Design review of a nanobody against a putative Clostridium metallo-hydrolase

The target is a putative metallo-hydrolase from Clostridium sp., possibly a single domain of it: MKFIEQRKMAFGKMKRADHFLKEGDEFIFSGKKVEIIETPGHSRGSLSYYVDGLLFSGDVLFQNSVGRTDLPGGNMEELLYSIKEKLMKLPGETRVFPGHGPETTLAMEKAFNGYLR

The starting nanobody, numbered sequentially along its chain, was: QVQLQESGGGLEQPGGSLRLSCATSGVISRINVIGWYRQAPGKQRELVATFASNGRTSYADFVEGRFTISRDNAKNTVYLQMNGLRPEDTAVYYCHAIVRRRSDGSIDHYWGQGTQVTVSS

Predicted starting complex, target first:
């Protein structure tokens, strides 16, 4: 619990600077390589962070839901592509920590999330 | 709380078949997602197939129609029928279960100890 919250706070601070980050960039945090995945669709600049079997999906993927796309820069087709073709290529047991709401896994969302049908 | 026990691994020749079993200690229909992963030496563990409580199945692309996952609720067991075996299928195969607790929505992960599948070239 404290480990997950610490990483959420660290990625929250990085998100405020994320206009300088893009897919393919990597950095080390607490001795672990953090992979950056560009996951546009909620916003053009939406990023997701993958480290040590954990996916911090921000406002892209939630339990039984996806990010809203009705604001400027939103695009549902692009959002679903980001999820289906990028995030879902990660191991199915990957634990997903959205920006808000409960933890899930990629396997659970693939099986039960109605937006990803 | 859920215990998983794999069986059915062994040595086989290319083109052969094996059937893996994963017996669960609980009611298998209450497991949200149960499935098979594999890990070859020096490689990352990778998903093979899943069976969700709503009946939905999913397979990794490398399966190419050769494997079938199935569930027997009366026996609390999930199976992986492996046909058309290839040397690259050589790995330890693990059963994995995901359960979302009804009390607080937390996710529990359970792993079996694994069963070795070896396909000789």
């Amino acid at each position: 619990m404290k480990f997950i919250e610490q990483r959420k706070m660290a990625f929250g601070k990085m998100k405020r600077a994320d206009h300088f980050l893009k897919e393919g960039d990597e950095f080390i945090f607490s001795g672990k390589k953090v992979e950056i995945i560009e996951t546009p669709g909620h916003s053009r600049g939406s990023l997701s962070y993958y480290v040590d079997g954990l996916l911090f999906s921000g406002d892209v993927l939630f339990q039984n839901s996806v990010g809203r796309t009705d604001l400027p820069g939103g695009n549902m087709e692009e959002l679903l592509y980001s999820i289906k073709e990028k995030l879902m290529k990660l191991p199915g047991e990957t634990r997903v920590f959205p920006g808000h709401g409960p933890e899930t896994t990629l396997a659970m969302e693939k099986a039960f999330n109605g937006y990803l049908r | 709380q859920v215990q998983l026990q794999e069986s059915g691994g062994g040595l086989e020749q290319p083109g052969g078949s094996l059937r893996l079993s994963c017996a669960t200690s609980g009611v298998i229909s209450r497991i949200n997602v149960i499935g098979w992963y594999r890990q070859a030496p020096g490689k990352q563990r990778e998903l093979v197939a899943t069976f969700a409580s709503n009946g939905r199945t999913s397979y990794a692309d490398f399966v190419e129609g050769r494997f079938t996952i199935s569930r027997d609720n009366a026996k609390n067991t999930v199976y992986l029928q492996m046909n058309g075996l290839r040397p690259e299928d050589t790995a330890v195969y693990y059963c994995h279960a995901i359960v979302r607790r009804r009390s607080d929505g937390s996710i529990d992960h359970y792993w079996g100890q694994g069963t070795q599948v070896t396909v000789s070239s």

All structures and outcomes here were computed rather than measured, so every statement about binding is a prediction drawn from a modelled interface.

The first mutant, S53G/N54D/S58D, had far lower predicted affinity than the starting design. All three replacements lay in CDR2 of the nanobody. N54 had hydrogen bonded to the backbone of target A111 and rested against target F112, S58 had hydrogen bonded to target K110, and S53 had only grazed F112. The mutant could not be placed on the target with confidence, so its contacts were unknown. Aspartate lacks the side-chain hydrogen bond donor of asparagine and may have been a poor neighbour for an aromatic ring, but no single replacement could be blamed.

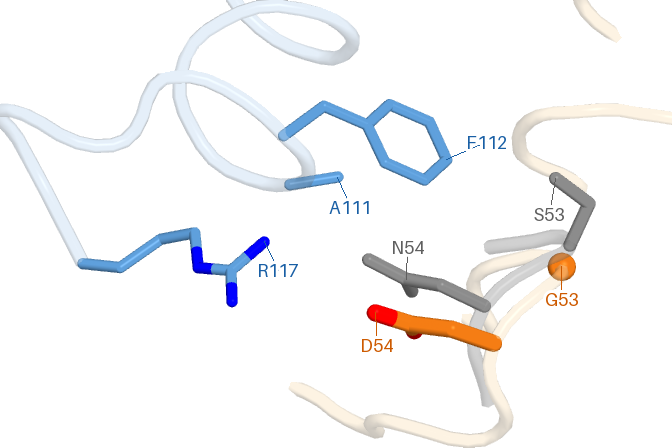
N54D and S53G near target A111, F112 and R117, with old side chains in gray, new ones in orange and target residues in blue. Here and below, any dashes link polar atoms that lie close in one sampled model; the text follows the consensus of the predictions, so the two can differ.

With S53E/I98V/R100N, predicted affinity fell steeply relative to the starting design. In CDR3, I98 had packed against target T105 and M108, while R100 had lain against target Q63 and M108 and hydrogen bonded to the backbone of target E103. No reliable pose emerged for the mutant. Asparagine is much shorter than arginine and may have failed to reach the E103 loop, and glutamate at 53 brought a charge close to target F112. The effects of the three replacements could not be separated.

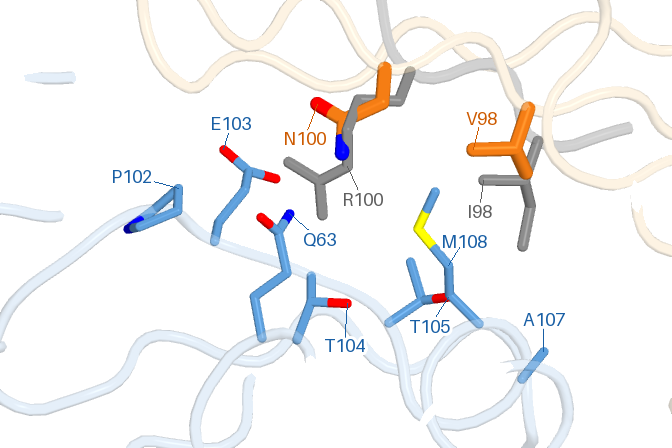
R100N and I98V beside target Q63, E103, T105 and M108.

S58E on its own left predicted affinity about the same. The serine's hydrogen bond to target K110 gave way to a salt bridge, with the longer glutamate also lying against the lysine. Charge pairs on a protein surface often gain little, because both partners must shed water and lose mobility, which may explain the even trade. The starting design remained the current lead.

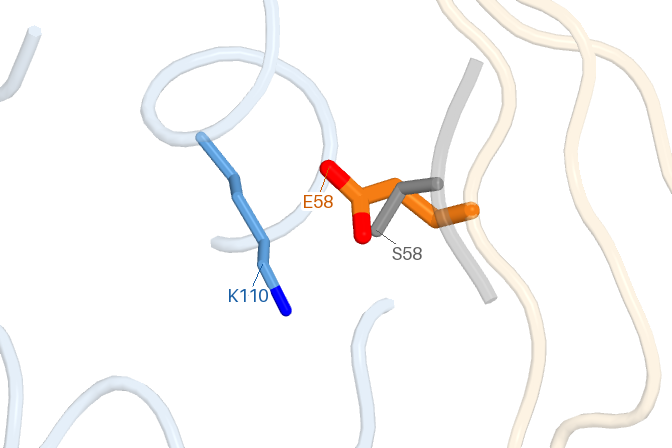
S58E next to target K110.

The modelled interaction became much weaker with N32I/A52E. N32 in CDR1 had sat against target M108 and F112, and A52 in CDR2 against F112, so both replacements faced the nonpolar side of a target helix. The mutant's position on the target was uncertain. A large, charged glutamate seems ill suited to a spot where a methyl group had met a phenyl ring, although the branched isoleucine at 32 could also have fitted badly.

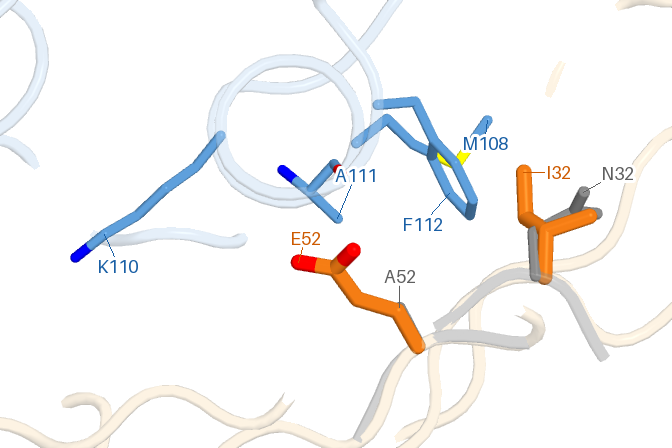
N32I and A52E, overlaid on the earlier design's pose, with target M108, K110, A111 and F112.

N32Q/V33M/I107T was expected to reduce affinity. In CDR1, N32 had contacted target M108 and F112, and V33 had contacted target A107 and M108. The nanobody's I107, in CDR3, had lain along target E103, T104 and T105. Here too the model gave no dependable binding arrangement. Longer, more flexible side chains against the helix may have been costly, as may the loss of nonpolar surface at 107, but the mutant did not distinguish between these explanations.

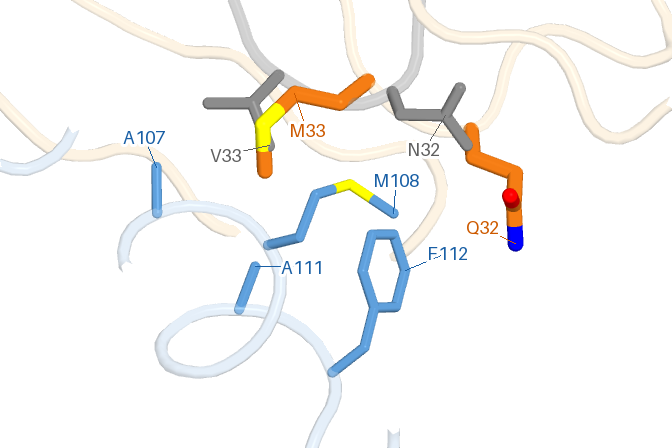
V33M and N32Q facing target A107, M108, A111 and F112.

For V33D/N54E/I98F, predicted affinity was far lower than for the starting design. The nanobody's V33 and I98 had both packed against target M108, and N54 had engaged target A111 and F112. Without a trustworthy pose, the cause could only be inferred. The mutant placed acids beside a largely hydrophobic surface and put a bulky ring where an aliphatic side chain had fitted, and any of these could have disrupted the interface.

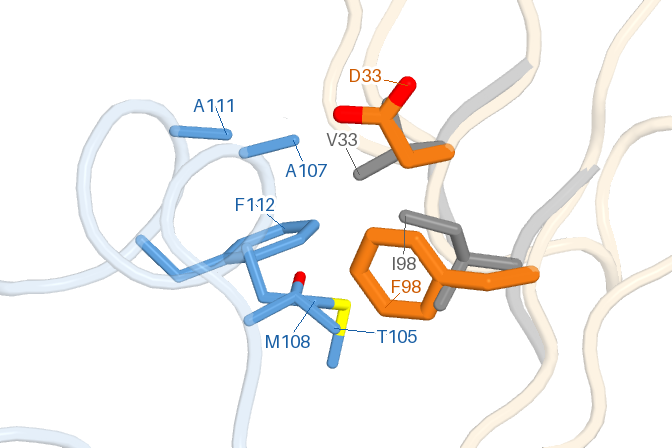
V33D and I98F, superimposed on the earlier design's pose, near target T105, A107, M108 and F112.

Predicted affinity rose with V33L/A52G/S58E, and this mutant became the current lead. L33 kept the valine's contacts with target A107 and M108 and also reached F112, while G52 retained only a glancing contact with that ring. E58 now rested on target A111, without the salt bridge to K110 seen in the single mutant. Elsewhere on the nanobody, framework R45 gained a salt bridge to target E93, R56 moved from target A111 to R117, and R100 lost its contact with target M108.

These scattered changes suggested that the nanobody had settled a little differently on the target. Since S58E alone had been neutral, the gain probably involved V33L, A52G or both. One plausible reading was that removing the methyl group at 52 made room for leucine to cover more of the helix, though neither replacement was tested alone.

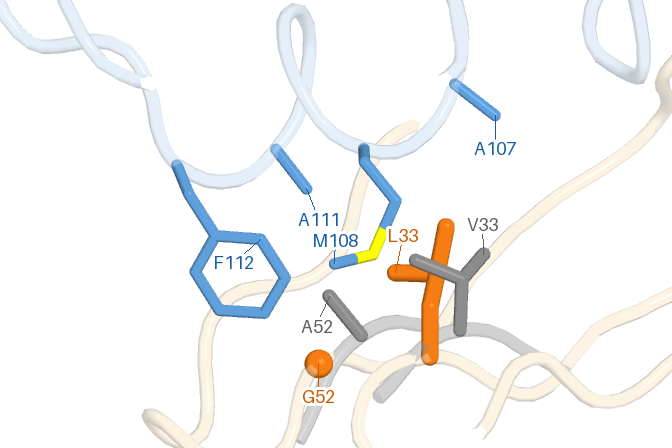
V33L and A52G against target A107, M108, A111 and F112.

S53A made the modelled interaction weaker than that of the current lead. Both serine and alanine at this CDR2 position only brushed target F112, so the contacts did not explain the loss. The serine hydroxyl may have helped hold the loop in shape. That would also fit the poor results of the earlier mutants carrying glycine or glutamate here, although those contained other replacements.

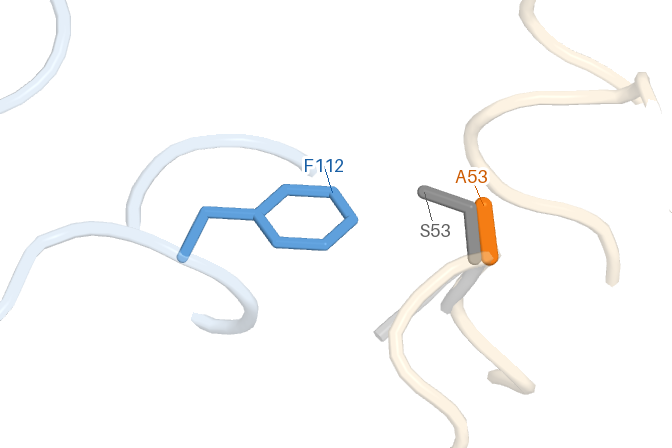
S53A near target F112.

L33F/E58L was expected to reduce affinity greatly. In the current lead, L33 had fitted against target A107, M108 and F112, and E58 against target A111. The mutant had no well-defined pose. A rigid phenyl ring may have been too large for the space that leucine filled, and leucine at 58 removed a polar group near target K110. Whichever mattered more, adding hydrophobic character at both sites did not help.

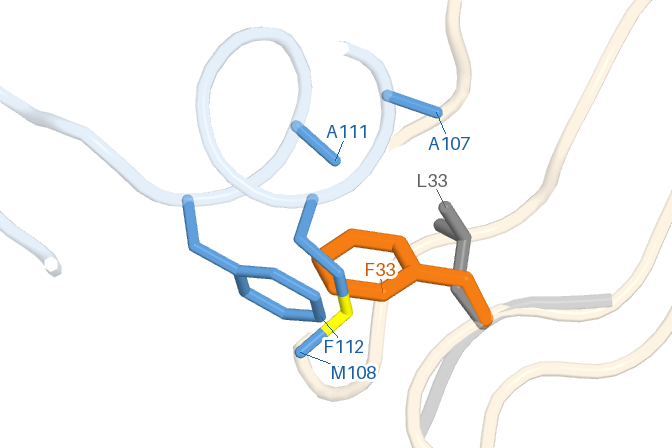
L33F, laid onto the earlier design's pose, among target A107, M108, A111 and F112.

Predicted affinity was essentially unchanged by S106G. Neither the serine nor the glycine at this CDR3 position made a lasting contact with the target. Any added loop flexibility appeared to matter little, and the replacement was not kept.

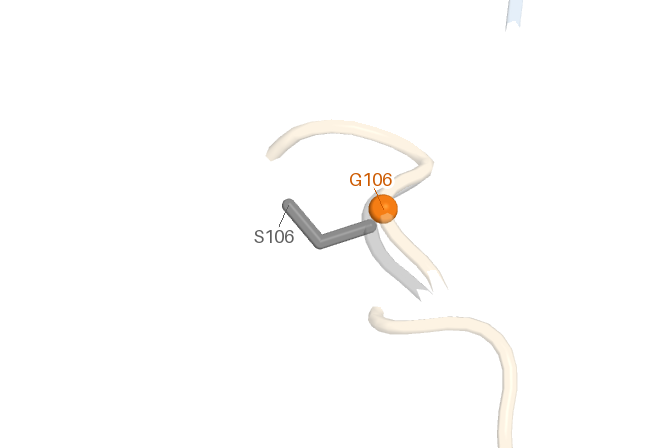
S106G, with no target residue close enough to be drawn.

E58D/I98T/R100K brought a large fall in predicted affinity. On the nanobody, E58 had contacted target A111, I98 had contacted target T105 and M108, and R100 had lain against target Q63 while hydrogen bonding to the E103 backbone. The model could not settle on a binding mode for the mutant. The replacements looked conservative, yet aspartate has less reach than glutamate, threonine puts a hydroxyl into a nonpolar contact, and lysine lacks the flat, multiply donating guanidinium group of arginine. Keeping charge or branching was apparently not enough in this combination.

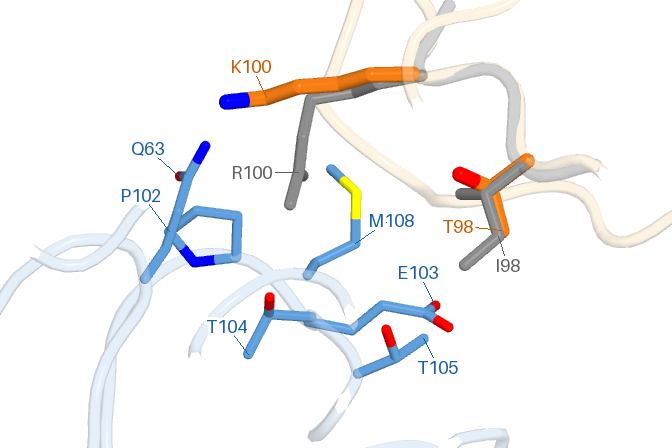
R100K and I98T, overlaid on the earlier design's pose, with target Q63, E103, T105 and M108.

The modelled interaction was much weaker with R56L. R56, in CDR2, had packed against target R117, an arrangement that brought two positive charges close together. Leucine removed that apparent repulsion, but the mutant no longer docked convincingly. Arginine side chains can stack despite their like charges, so the contact may have been useful, or R56 may have supported its own loop. Because this was a single replacement, the loss could be assigned to position 56.

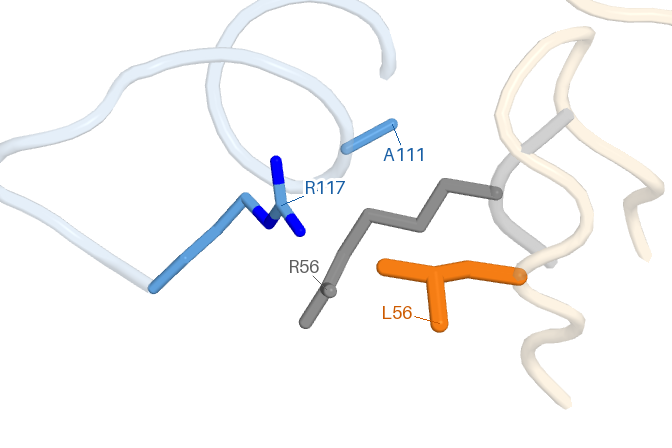
R56L near target A111 and R117.

With H109Q, predicted affinity was far higher, and the mutant became the current lead. The histidine in CDR3 had made only marginal contact with target E93, R95 and T105, whereas glutamine hydrogen bonded to the backbone of E93. The nanobody's L33 also picked up a contact with target A111. The flexible amide probably reached a backbone group that the rigid imidazole could not, reinforcing the hold on a target residue already engaged by the nanobody framework.

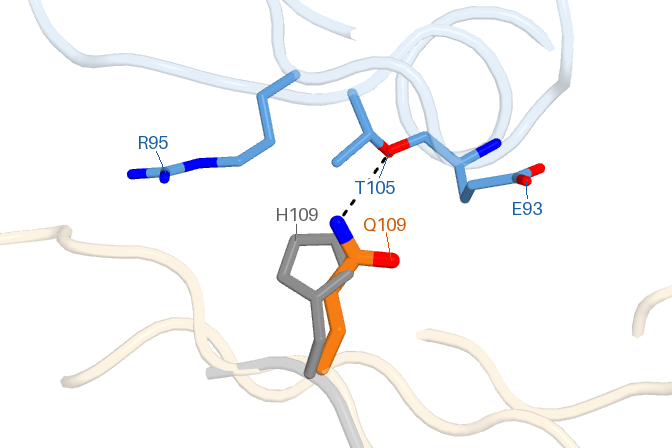
H109Q beside target E93, R95 and T105.

Y59F produced no appreciable change in predicted affinity. Tyrosine and phenylalanine at this CDR2 position both only skimmed target K110, suggesting that the hydroxyl contributed little to the interface. The current lead stayed as it was.

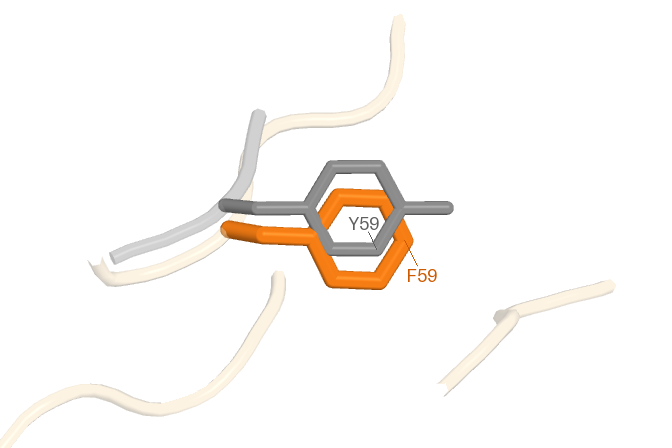
Y59F, with no target residue near enough to be shown.

The modelled interaction was about as strong with G105W as without it. The nanobody's G105, in CDR3, had been in faint contact with target P102 and E103, and tryptophan added only an equally faint contact with target Q63. The large ring seemed to find no pocket to fill, and the replacement was not carried forward.

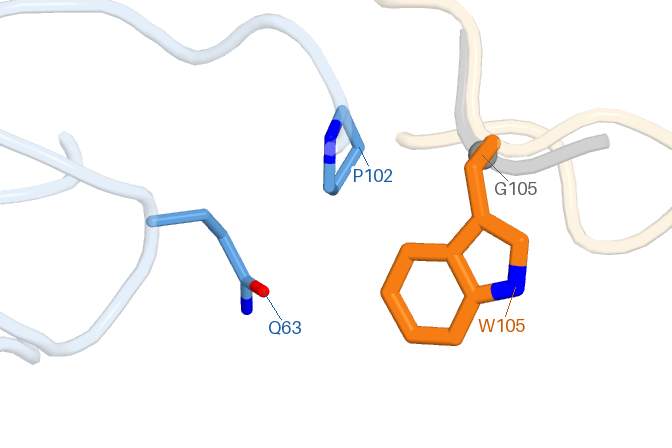
G105W near target Q63 and P102.

Y59F/I98V was expected to enhance affinity, and it replaced the current lead. F59 still only skimmed target K110. V98 kept the isoleucine's contact with target M108 but lost the one with target T105, and L33 lost its contact with target A111. Since Y59F alone had been neutral on the same lead, the gain most likely came from I98V, at least in the presence of F59.

The contacts did not account for this gain. The smaller side chain may have let CDR3 sit more comfortably while staying nonpolar and compact, unlike the threonine and phenylalanine tried earlier. The result also suggested that S53E or R100N had caused the loss in the earlier mutant containing I98V, although that was built on a different lead.

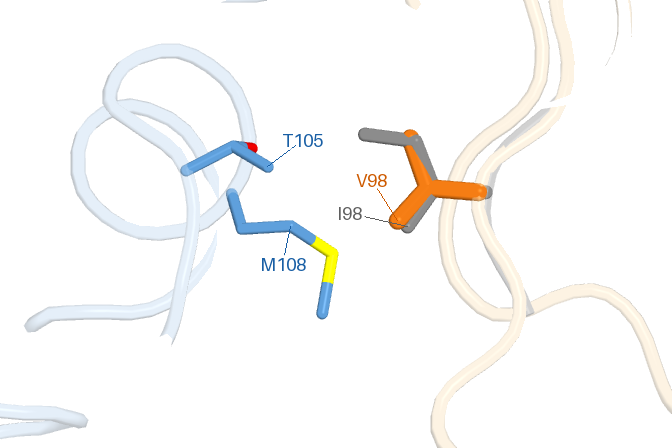
I98V next to target T105 and M108.

The best design overall carried V33L/A52G/S58E/Y59F/I98V/H109Q. Its predicted affinity was far higher than that of the starting design, and its interface was modelled with confidence. Its sequence was: QVQLQESGGGLEQPGGSLRLSCATSGVISRINLIGWYRQAPGKQRELVATFGSNGRTEFADFVEGRFTISRDNAKNTVYLQMNGLRPEDTAVYYCHAVVRRRSDGSIDQYWGQGTQVTVSS

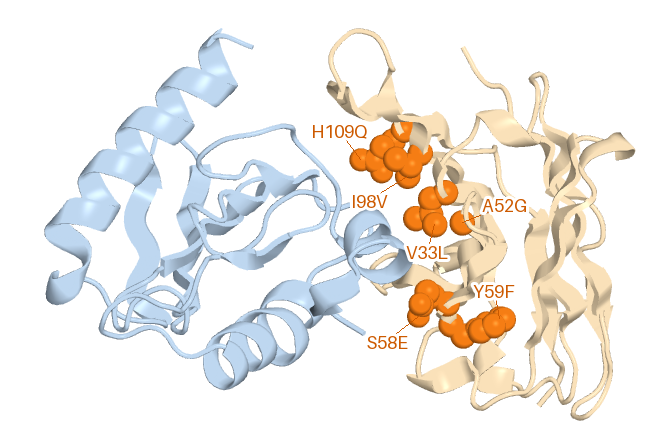
The whole final complex, with the target in pale blue, the nanobody in pale orange and the side chains that differ from the start as orange spheres.

On this target, the predictions favor closely fitted nonpolar packing against the helix bearing A107, M108, A111 and F112. On the nanobody, that means leucine at 33, paired with glycine at 52, and valine at 98, with N32 and N54 retained alongside. They also favor polar anchors on the neighbouring target loops. Target E93 takes backbone hydrogen bonds from nanobody Q109 and Y37, a salt bridge from R45 and packing from W111. The target's E103 and T104 are held by nanobody R100 and I107, with R100 also lying against target Q63.

The predictions further favor keeping the nanobody's S53 and R56, even though their contacts look unpromising. Glutamate suits position 58, while the replacements tried at 59, 105 and 106 made little difference alone. Acids at nanobody positions 33 and 52 to 54, aromatic rings at 33 or 98, and substitutes for R100 are best avoided, although that evidence comes entirely from mutants with several replacements and uncertain poses.